# Designing an antibody Fv against a bacterial inorganic pyrophosphatase

This site poses a problem of mixed charge. Acidic side chains lie close to arginines and lysines, with aromatic residues and exposed loop backbone among them. A binder must pay for the water it strips from these groups while keeping like charges apart.

The target is a bacterial inorganic pyrophosphatase: MEYNPQFWQALDQLLARSALVIDRPKGSSHPRFPEMVYPLDYGYLENTASMDGEGVDVWVGTAQPPALDGLLWVVDLPKGDVEVKLLYGCTPQERELAFQFQNRPPYLLAQLALRPVAPLEKS

The starting Fv is: VH: QVQLKESGPGLVAPSQSLSITCTVSGFSLTIYSVHWVRQPPGKGLEWLGVIARSSVAYYNSALMSRVSISKDNSKSQVFLKMKSLQTDDTAMYYCAREEYDSITGDHIIDYWGQGTSVTVSS VL: QAVVTQESALTTSPGETVTLTCRSSTGAIPGGGGVNWVQEKPDHLFTGLIGGTSNRIPGVPARFSGSLIGDKAALTITGAQTEDEAIYFCALRYDPTWVFGGGTKLTVL

Backbone model:
Amino acid sequence: MEYNPQFWQALDQLLARSALVIDRPKGSSHPRFPEMVYPLDYGYLENTASMDGEGVDVWVGTAQPPALDGLLWVVDLPKGDVEVKLLYGCTPQERELAFQFQNRPPYLLAQLALRPVAPLEKS
Amino acid sequence: QVQLKESGPGLVAPSQSLSITCTVSGFSLTIYSVHWVRQPPGKGLEWLGVIARSSVAYYNSALMSRVSISKDNSKSQVFLKMKSLQTDDTAMYYCAREEYDSITGDHIIDYWGQGTSVTVSS
Amino acid sequence: QAVVTQESALTTSPGETVTLTCRSSTGAIPGGGGVNWVQEKPDHLFTGLIGGTSNRIPGVPARFSGSLIGDKAALTITGAQTEDEAIYFCALRYDPTWVFGGGTKLTVL
């Protein structure tokens, strides 16, 4: 599936105008499943809403300068929904870590969608 | 320790507005959501609405024209405002904390305030 | 708007197992949010018991358990005690809103 550039630009605007709140720091454990350790900072966008009625979720990596690199679609079968998680400032290794955390068959099935890198002007 | 405490006017005249403040301690409003629920005398619970940790509010559809929920994260306060009160709005009003689990998708309502009594009477 | 139905009253005895049920007018329990169970004791003391359908909230005695049985949610008290005499409400999430059941008054004789 190919996403048009206006879609990615709209997400850029959402990220730019919303405060990012980290509520699961990298290395923290899930409160009910201690073996589930968050591999990156994980949080949400203030004043936004997604399918679960909560703010839009964001995985935050260490790349500088940070940019919206893609997103994860996550099918949550026990919950009965489909959610999007943004990938912001994620290196290729960090994107893979976020994907593996979210993709837990048979209950949680993730699909990674990478933002195309626009060709830079040839110098 | 987690606490929620409601503070309201007690007595309100019909057609007037209600303002109740829920002051929370022991947790952050940027991590937890807060519900408003009321119980009329001798009756069950009626959900009024919730303000999510993201500051987005959702309301009982039957009441949404009269109910507004907001918060101030830095003051640890959540506000319920209700307009055009009538005698059948007489109830105990509660705030309650919700934990959202982004892995399981669970919304868990755990701690409740002691409630504040509101009587709508002339 | 969906209606959430609970038994109006149940009677049990100390040491007995009792199950309270919670049903959605829309059929099966809504998939999002998980079922919540709340206890009301005199005077207007509300305590969360179960969230996420089966997760006991910290401090809740182990005799309380939550589950799904067919199209219903269930709260089971295994070995009821006299202090369990209370009103029990379930709450269901109809994304993004909530509906409480009418409450079950549990008498322990």
């Amino acid at each position: 599936m190919e996403y048009n550039p206006q879609f990615w630009q709209a997400l850029d605007q959402l990220l730019a105008r919303s405060a990012l709140v980290i509520d699961r720091p990298k290395g923290s454990s899930h409160p009910r499943f201690p073996e589930m350790v968050y591999p990156l900072d994980y949080g949400y966008l203030e004043n936004t809403a997604s399918m679960d009625g909560e703010g839009v979720d964001v995985w935050v990596g260490t790349a500088q300068p940070p940019a919206l690199d893609g997103l994860l679609w996550v099918v949550d079968l026990p919950k009965g929904d489909v959610e999007v998680k943004l990938l912001y400032g994620c290196t290729p290794q960090e994107r893979e870590l976020a994907f593996q955390f979210q993709n837990r068959p048979p209950y949680l099935l993730a699909q990674l969608a990478l933002r195309p890198v626009a060709p830079l002007e040839k110098s | 320790q987690v606490q929620l405490k409601e503070s309201g006017p007690g007595l309100v005249a019909p057609s007037q507005s209600l303002s109740i403040t829920c002051t929370v301690s022991g947790f952050s409003l940027t991590i937890y959501s807060v519900h408003w629920v009321r119980q009329p005398p001798g009756k069950g619970l009626e959900w009024l609405g919730v303000i999510a940790r993201s500051s987005v509010a959702y309301y009982n559809s039957a009441l949404m024209s009269r109910v507004s929920i907001s918060k101030d994260n830095s003051k640890s306060q959540v506000f319920l405002k209700m307009k055009s009160l009538q005698t059948d709005d007489t109830a105990m009003y509660y705030c309650a904390r919700e934990e959202y689990d982004s892995i399981t998708g669970d919304h868990i309502i755990d701690y409740w305030g002691q409630g504040t009594s509101v009587t709508v009477s002339s | 708007q969906a209606v959430v139905t609970q038994e109006s009253a149940l009677t049990t005895s100390p040491g007995e197992t009792v199950t309270l049920t919670c049903r959605s007018s829309t059929g099966a329990i809504p998939g999002g949010g998980g079922v919540n169970w709340v206890q009301e004791k005199p005077d207007h003391l509300f305590t969360g018991l179960i969230g996420g359908t089966s997760n006991r909230i910290p401090g809740v005695p182990a005799r309380f358990s939550g589950s799904l049985i067919g199209d219903k949610a269930a709260l089971t008290i295994t070995g009821a005690q006299t202090e369990d005499e209370a009103i029990y409400f379930c709450a269901l999430r109809y994304d993004p809103t909530w509906v409480f059941g009418g409450g079950t008054k549990l008498t322990v004789l």

Nothing here rests on binding measurements; every structure and effect is a prediction. Numbering runs sequentially along each chain. Binder residues are labelled heavy-chain or light-chain, and each variant is built on the running best, initially the starting Fv.

## 1. CDR-H2 and CDR-L3

The variant with heavy-chain R53->M and light-chain R93->F is predicted to perform worse than the running best. Heavy-chain R53 forms salt bridges with target D23 and E54, lies against Y44 and hydrogen-bonds to it through backbone. Light-chain R93 hydrogen-bonds to the target D52 backbone. The variant cannot be placed reliably, but removing two cations near acidic residues is a plausible cost.

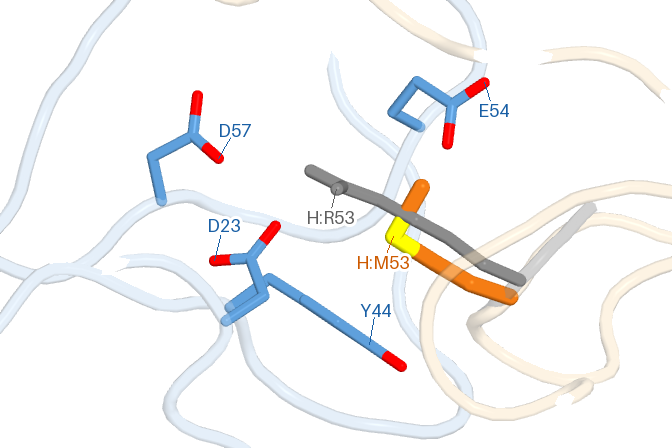
Heavy-chain R53->M overlaid on the earlier pose near target D23, Y44 and E54, with the old side chain gray, the new one orange and target residues blue. Throughout, dashed lines are the polar contacts of just the one model drawn; a bond that most other predictions lack is treated as absent in the text.

## 2. CDR-H2, CDR-L1 and CDR-L3

With heavy-chain Y58->L and light-chain G31->Y and R93->H, the Fv probably binds far worse. Heavy-chain Y58 rests on target G53 and hydrogen-bonds to its backbone, which a leucine side chain cannot do. Light-chain G31 only grazes target P78 and K79. No dependable pose emerges, though losing the grip of both tyrosine and arginine on the target's D52–G53 backbone could explain the drop.

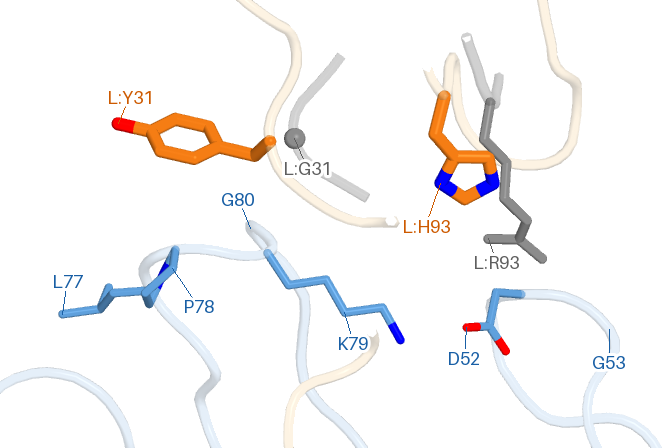
Light-chain G31->Y and R93->H near target D52, G53, P78 and K79.

## 3. CDR-H2

For heavy-chain R53->I and V56->T, the computed call is strongly unfavorable. Isoleucine cannot keep the salt bridges to target D23 and E54, and threonine adds polarity where valine leans on target N47. The new contacts are uncertain, so either edit may contribute.

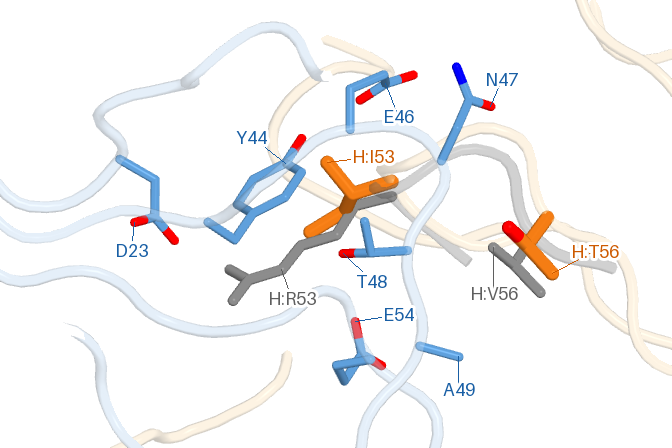
Heavy-chain R53->I and V56->T overlaid on the earlier pose near target D23, N47 and E54.

## 4. CDR-H2 and CDR-H3

The computed outcome of heavy-chain S55->D and S102->A is negative for binding. Heavy-chain S55 hydrogen-bonds to target E46, so aspartate may bring repulsion. Alanine removes a hydroxyl from the residue touching target Y42. Without a trustworthy pose, these remain chemical guesses.

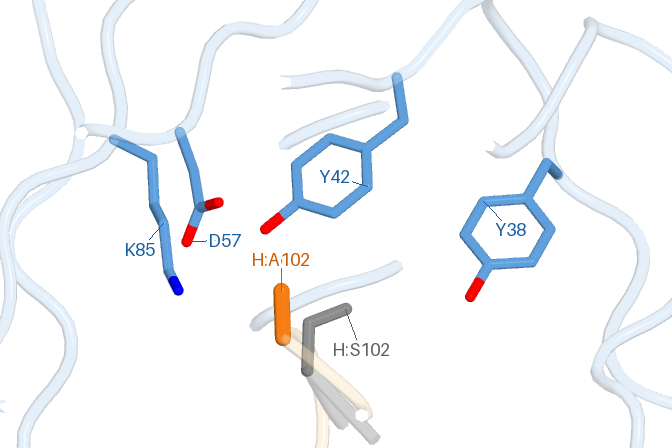
Heavy-chain S102->A near target Y38 and Y42.

## 5. CDR-H3

The predicted binding call for heavy-chain E99->D and I103->L is essentially no change. The shorter aspartate loses glutamate's salt bridge to target R32, while leucine covers target H30, M36 and F101 as isoleucine does. That bridge may be dispensable, or leucine may offset its loss. Neither edit is kept.

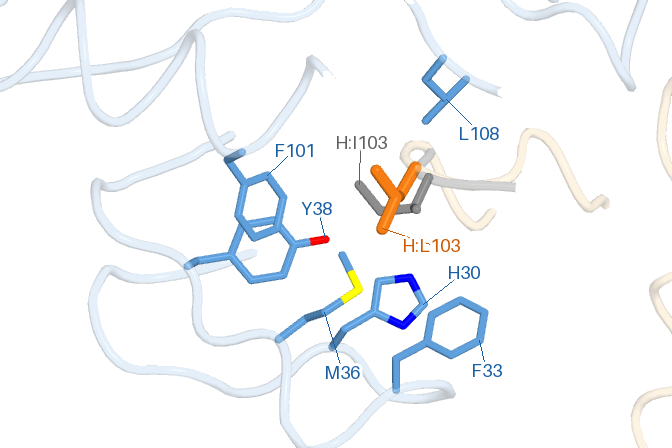
Heavy-chain I103->L near target H30, M36 and F101.

## 6. CDR-L2 and CDR-L3

The form with light-chain N55->Y and P96->N performs better than the running best in the prediction. Tyrosine, like asparagine, lies against target R32, but its ring offers a broader face to the guanidinium group. Light-chain N96 brushes target M51, D52 and G53, where proline brushes only G53.

Target R32 also gains a hydrogen bond from heavy-chain T104 and a salt bridge from heavy-chain D106. A better-enclosed arginine may explain the gain. Both edits carry forward.

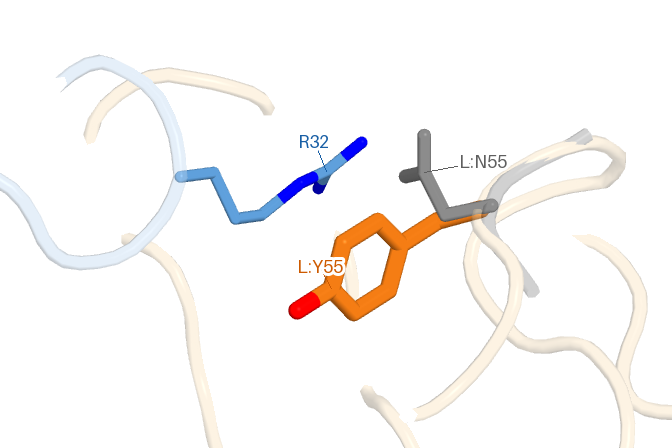
Light-chain N55->Y beside target R32.

## 7. CDR-H3

With heavy-chain Y100->K and I108->Q, binding is expected to be far worse. Tyrosine packs against target D52 and E54 and hydrogen-bonds to D52 and K79. Lysine keeps the packing and forms salt bridges with D52 and E83, but also approaches target K79 and K85. Repulsion and the cost of burying a charge may outweigh those bridges. Heavy-chain position 108 skims target R32 either way, and heavy-chain H107 loses its packing on E54.

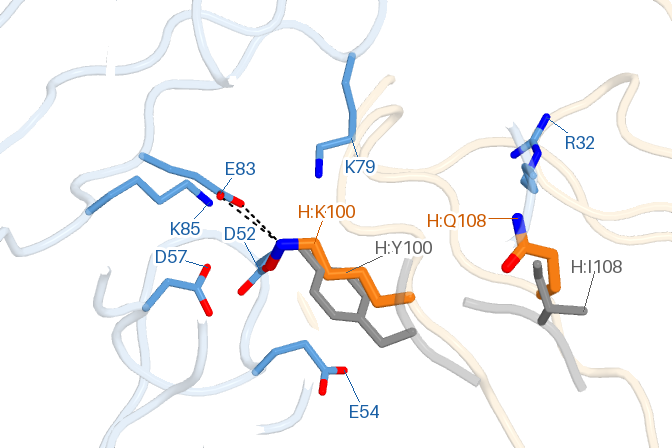
Heavy-chain Y100->K and I108->Q near target R32, D52, K79, E83 and K85.

## 8. CDR-H3 and CDR-L1

The modelled verdict on heavy-chain Y100->M and D106->N with light-chain G31->S is strongly unfavorable. Methionine lacks tyrosine's ring and hydroxyl, and asparagine lacks the charge that pairs with target R32. Serine enlarges a peripheral glycine. The pose is unresolved, but the heavy-chain edits remove the more substantial contacts.

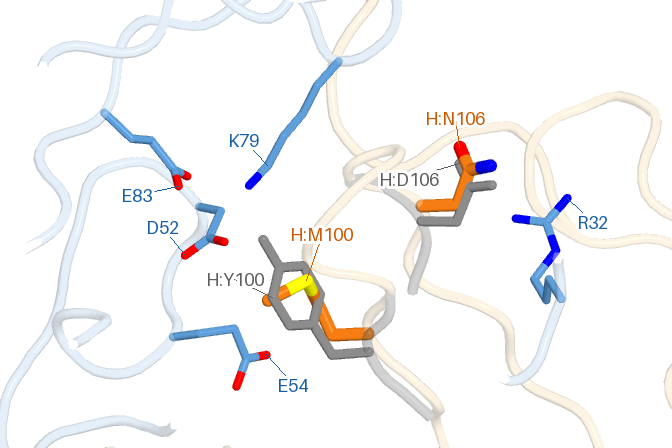
Heavy-chain Y100->M and D106->N near target R32, D52 and K79.

## 9. CDR-H2 and CDR-H3

Heavy-chain A52->F and D106->H compute as negative for binding. Phenylalanine presses on target G53 and E54, which alanine hardly reaches, but heavy-chain Y58 loses its hydrogen bond to G53. Histidine gives up the salt bridge to target R32. The extra packing apparently fails to repay two lost polar interactions.

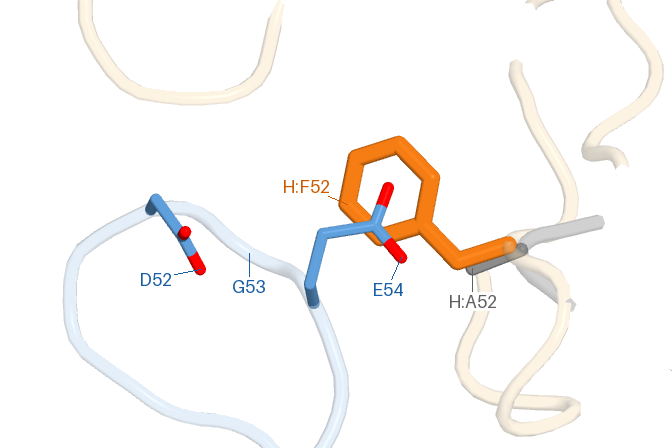
Heavy-chain A52->F near target G53 and E54.

## 10. CDR-H1, CDR-H3 and CDR-L1

The predicted call for heavy-chain T30->K and I108->T with light-chain G31->N is a gain. Lysine keeps the backbone hydrogen bond to target Y44 and adds packing on V21, presumably through its methylene groups. The other two positions go from marginal contact to none that persists. The V21 contact is the visible addition, though credit cannot be divided. All three edits join the running best.

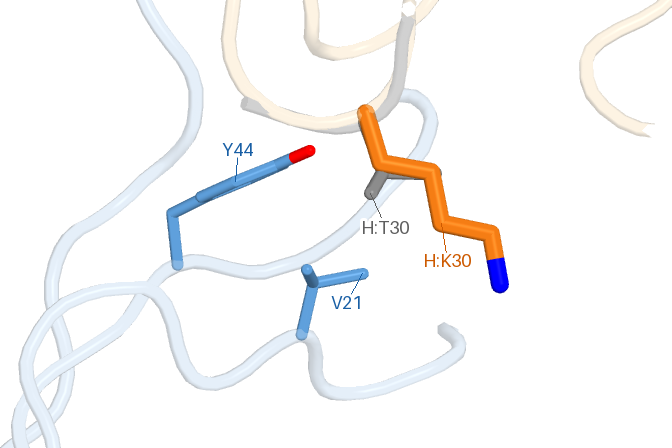
Heavy-chain T30->K near target V21 and Y44.

## 11. CDR-H2 and CDR-H3

The form with heavy-chain V56->T and Y100->N is predicted to fall below the running best. Valine packs against target N47 and T48, whereas threonine only brushes T48 and A49. Asparagine retains contact with target E54 but seems too short for tyrosine's hydrogen bonds to D52 and K79. Heavy-chain S55 also releases target E46.

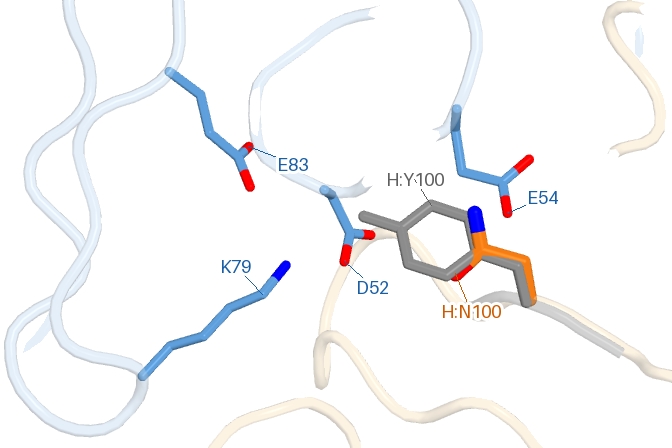
Heavy-chain Y100->N near target D52, E54 and K79.

## 12. CDR-H2 and CDR-H3

With heavy-chain S55->R, Y58->P and Y100->D, the Fv probably binds far worse. Arginine could in principle pair with target E46. However, proline removes the ring and hydroxyl that meet target G53, and aspartate would bring negative charge toward D52 and E54. No reliable pose is available to test these ideas.

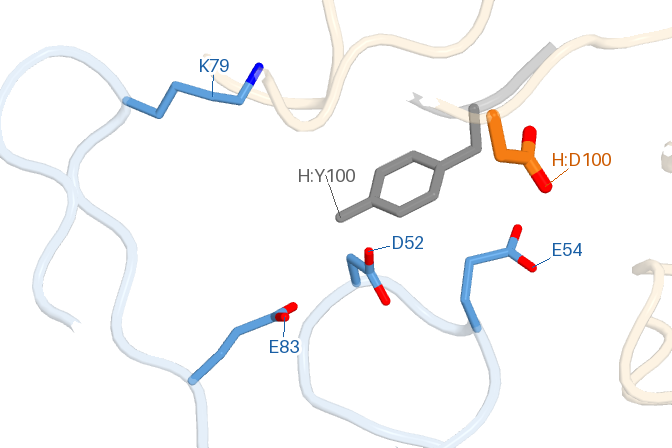
Heavy-chain Y100->D near target D52 and E54.

## 13. CDR-H3 and CDR-L2

For heavy-chain T104->V and light-chain Y55->G, the computed call is unfavorable. Valine preserves threonine's packing on target F33, but glycine leaves R32 largely uncovered. Heavy-chain D101 loses its salt bridge to R32, and heavy-chain S55 its bond to E46. New contacts from heavy-chain S102 and I103 to target Y42, K85 and Y38 apparently do not compensate.

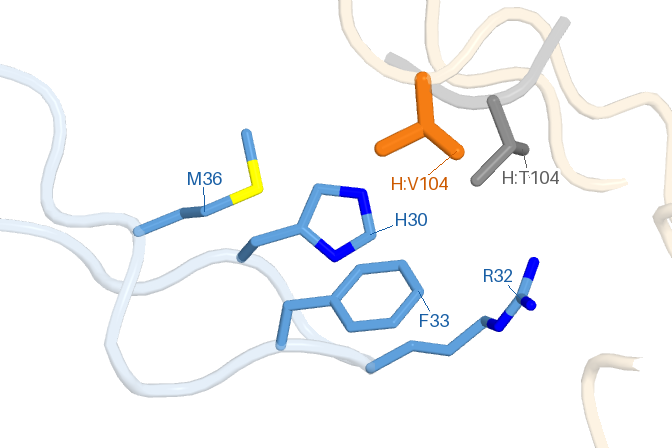
Heavy-chain T104->V near target R32 and F33.

## 14. CDR-H3 and CDR-L1

The computed outcome of heavy-chain I103->L with light-chain G34->Y is positive for binding. Leucine keeps target H30 and M36 and trades F101 for F33. Tyrosine just reaches target K79, where glycine has no lasting contact, while heavy-chain S54 loses a hydrogen bond to the T48 backbone.

These shifts do not clearly explain the gain, and the same leucine belongs to the neutral pair in variant 5. Both edits carry forward.

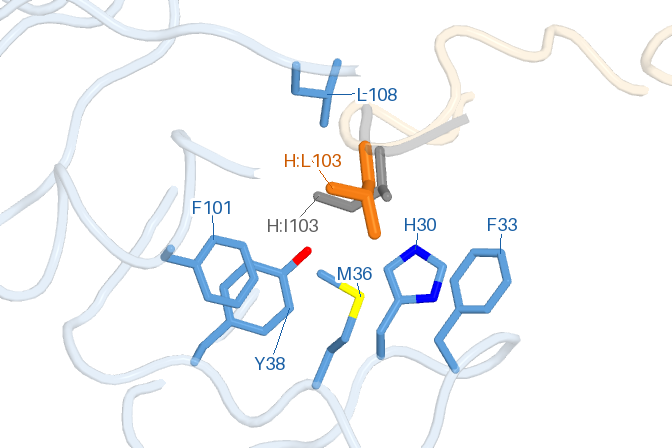
Heavy-chain I103->L near target H30, F33, M36 and F101.

## 15. CDR-H2, CDR-H3 and CDR-L2

The predicted call for heavy-chain Y58->H and S102->F with light-chain Y55->N is a large loss. Histidine has less reach toward target G53, and asparagine takes the ring away from R32. Phenylalanine may crowd the polar space where serine lightly meets target Y42, D57, E83 and K85. The resulting geometry is uncertain.

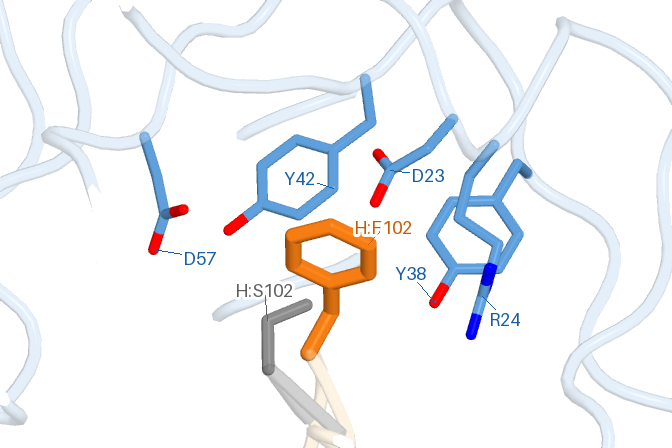
Heavy-chain S102->F near target Y38, Y42 and D57.

## 16. CDR-H2 and CDR-H3

The form with heavy-chain R53->Y and D106->G is predicted to perform far worse than the running best. It cannot be positioned with confidence. A likely cause is the loss of charge pairing on two fronts, with target D23 and E54 and with target R32.

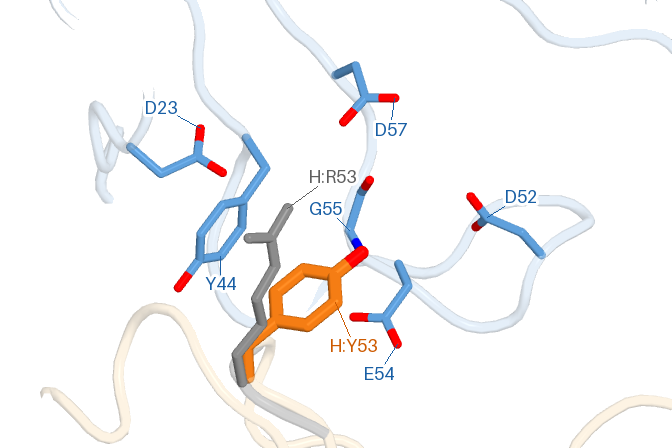
Heavy-chain R53->Y overlaid on the earlier pose near target D23, Y44 and E54.

## 17. CDR-H1 and CDR-H2

With heavy-chain K30->W and R53->W, binding is expected to be far worse. Both original residues contact target Y44, so two bulky indoles may compete for space, and neither can form a salt bridge with D23 or E54. No convincing pose is found.

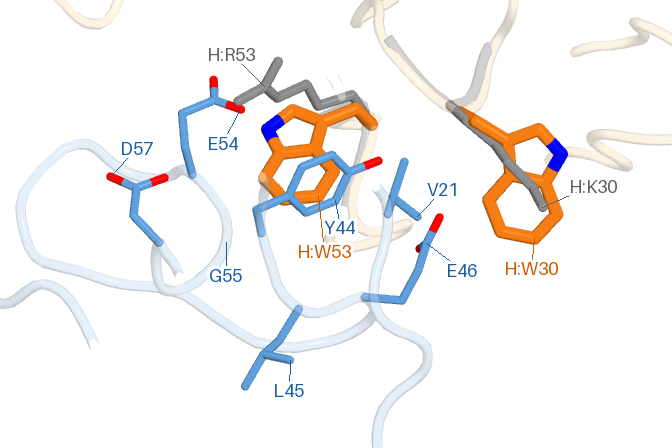
Heavy-chain K30->W and R53->W overlaid on the earlier pose near target V21, Y44 and E54.

## What the target wants

The overall best is variant 14, carrying heavy-chain T30->K, I103->L and I108->T and light-chain G31->N, G34->Y, N55->Y and P96->N. It is predicted to bind far better than the start, with moderate confidence in its interface.

Its sequence is: VH: QVQLKESGPGLVAPSQSLSITCTVSGFSLKIYSVHWVRQPPGKGLEWLGVIARSSVAYYNSALMSRVSISKDNSKSQVFLKMKSLQTDDTAMYYCAREEYDSLTGDHTIDYWGQGTSVTVSS VL: QAVVTQESALTTSPGETVTLTCRSSTGAIPNGGYVNWVQEKPDHLFTGLIGGTSYRIPGVPARFSGSLIGDKAALTITGAQTEDEAIYFCALRYDNTWVFGGGTKLTVL

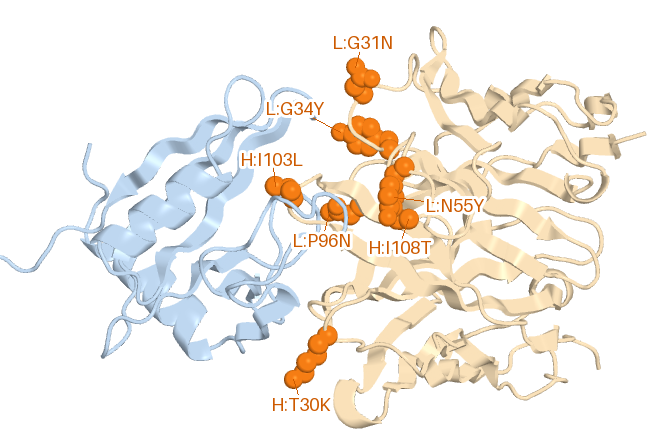
The final complex, with the target pale blue, the binder pale orange and side chains that differ from the start as orange spheres.

Every variant combines edits, so preferences at single positions are inferences. The predictions favor heavy-chain R53 between target D23 and E54, and an enclosure for target R32 made of acidic heavy-chain D101 and D106, the hydroxyl of heavy-chain T104 and aromatic light-chain Y55.

Along the target's D52–E54 loop, they favor tyrosines at heavy-chain 58 and 100, which combine packing with hydrogen bonding, supported by backbone-directed bonds from light-chain R93 and N96. Leucine or isoleucine at heavy-chain 103 suits target H30 and M36, and heavy-chain K30 reaches V21.

The predictions argue against neutralizing heavy-chain R53 or D106, replacing the tyrosines at heavy-chain 58 and 100 or light-chain 55, and especially placing a charge at heavy-chain 100, where target acids and lysines both lie close.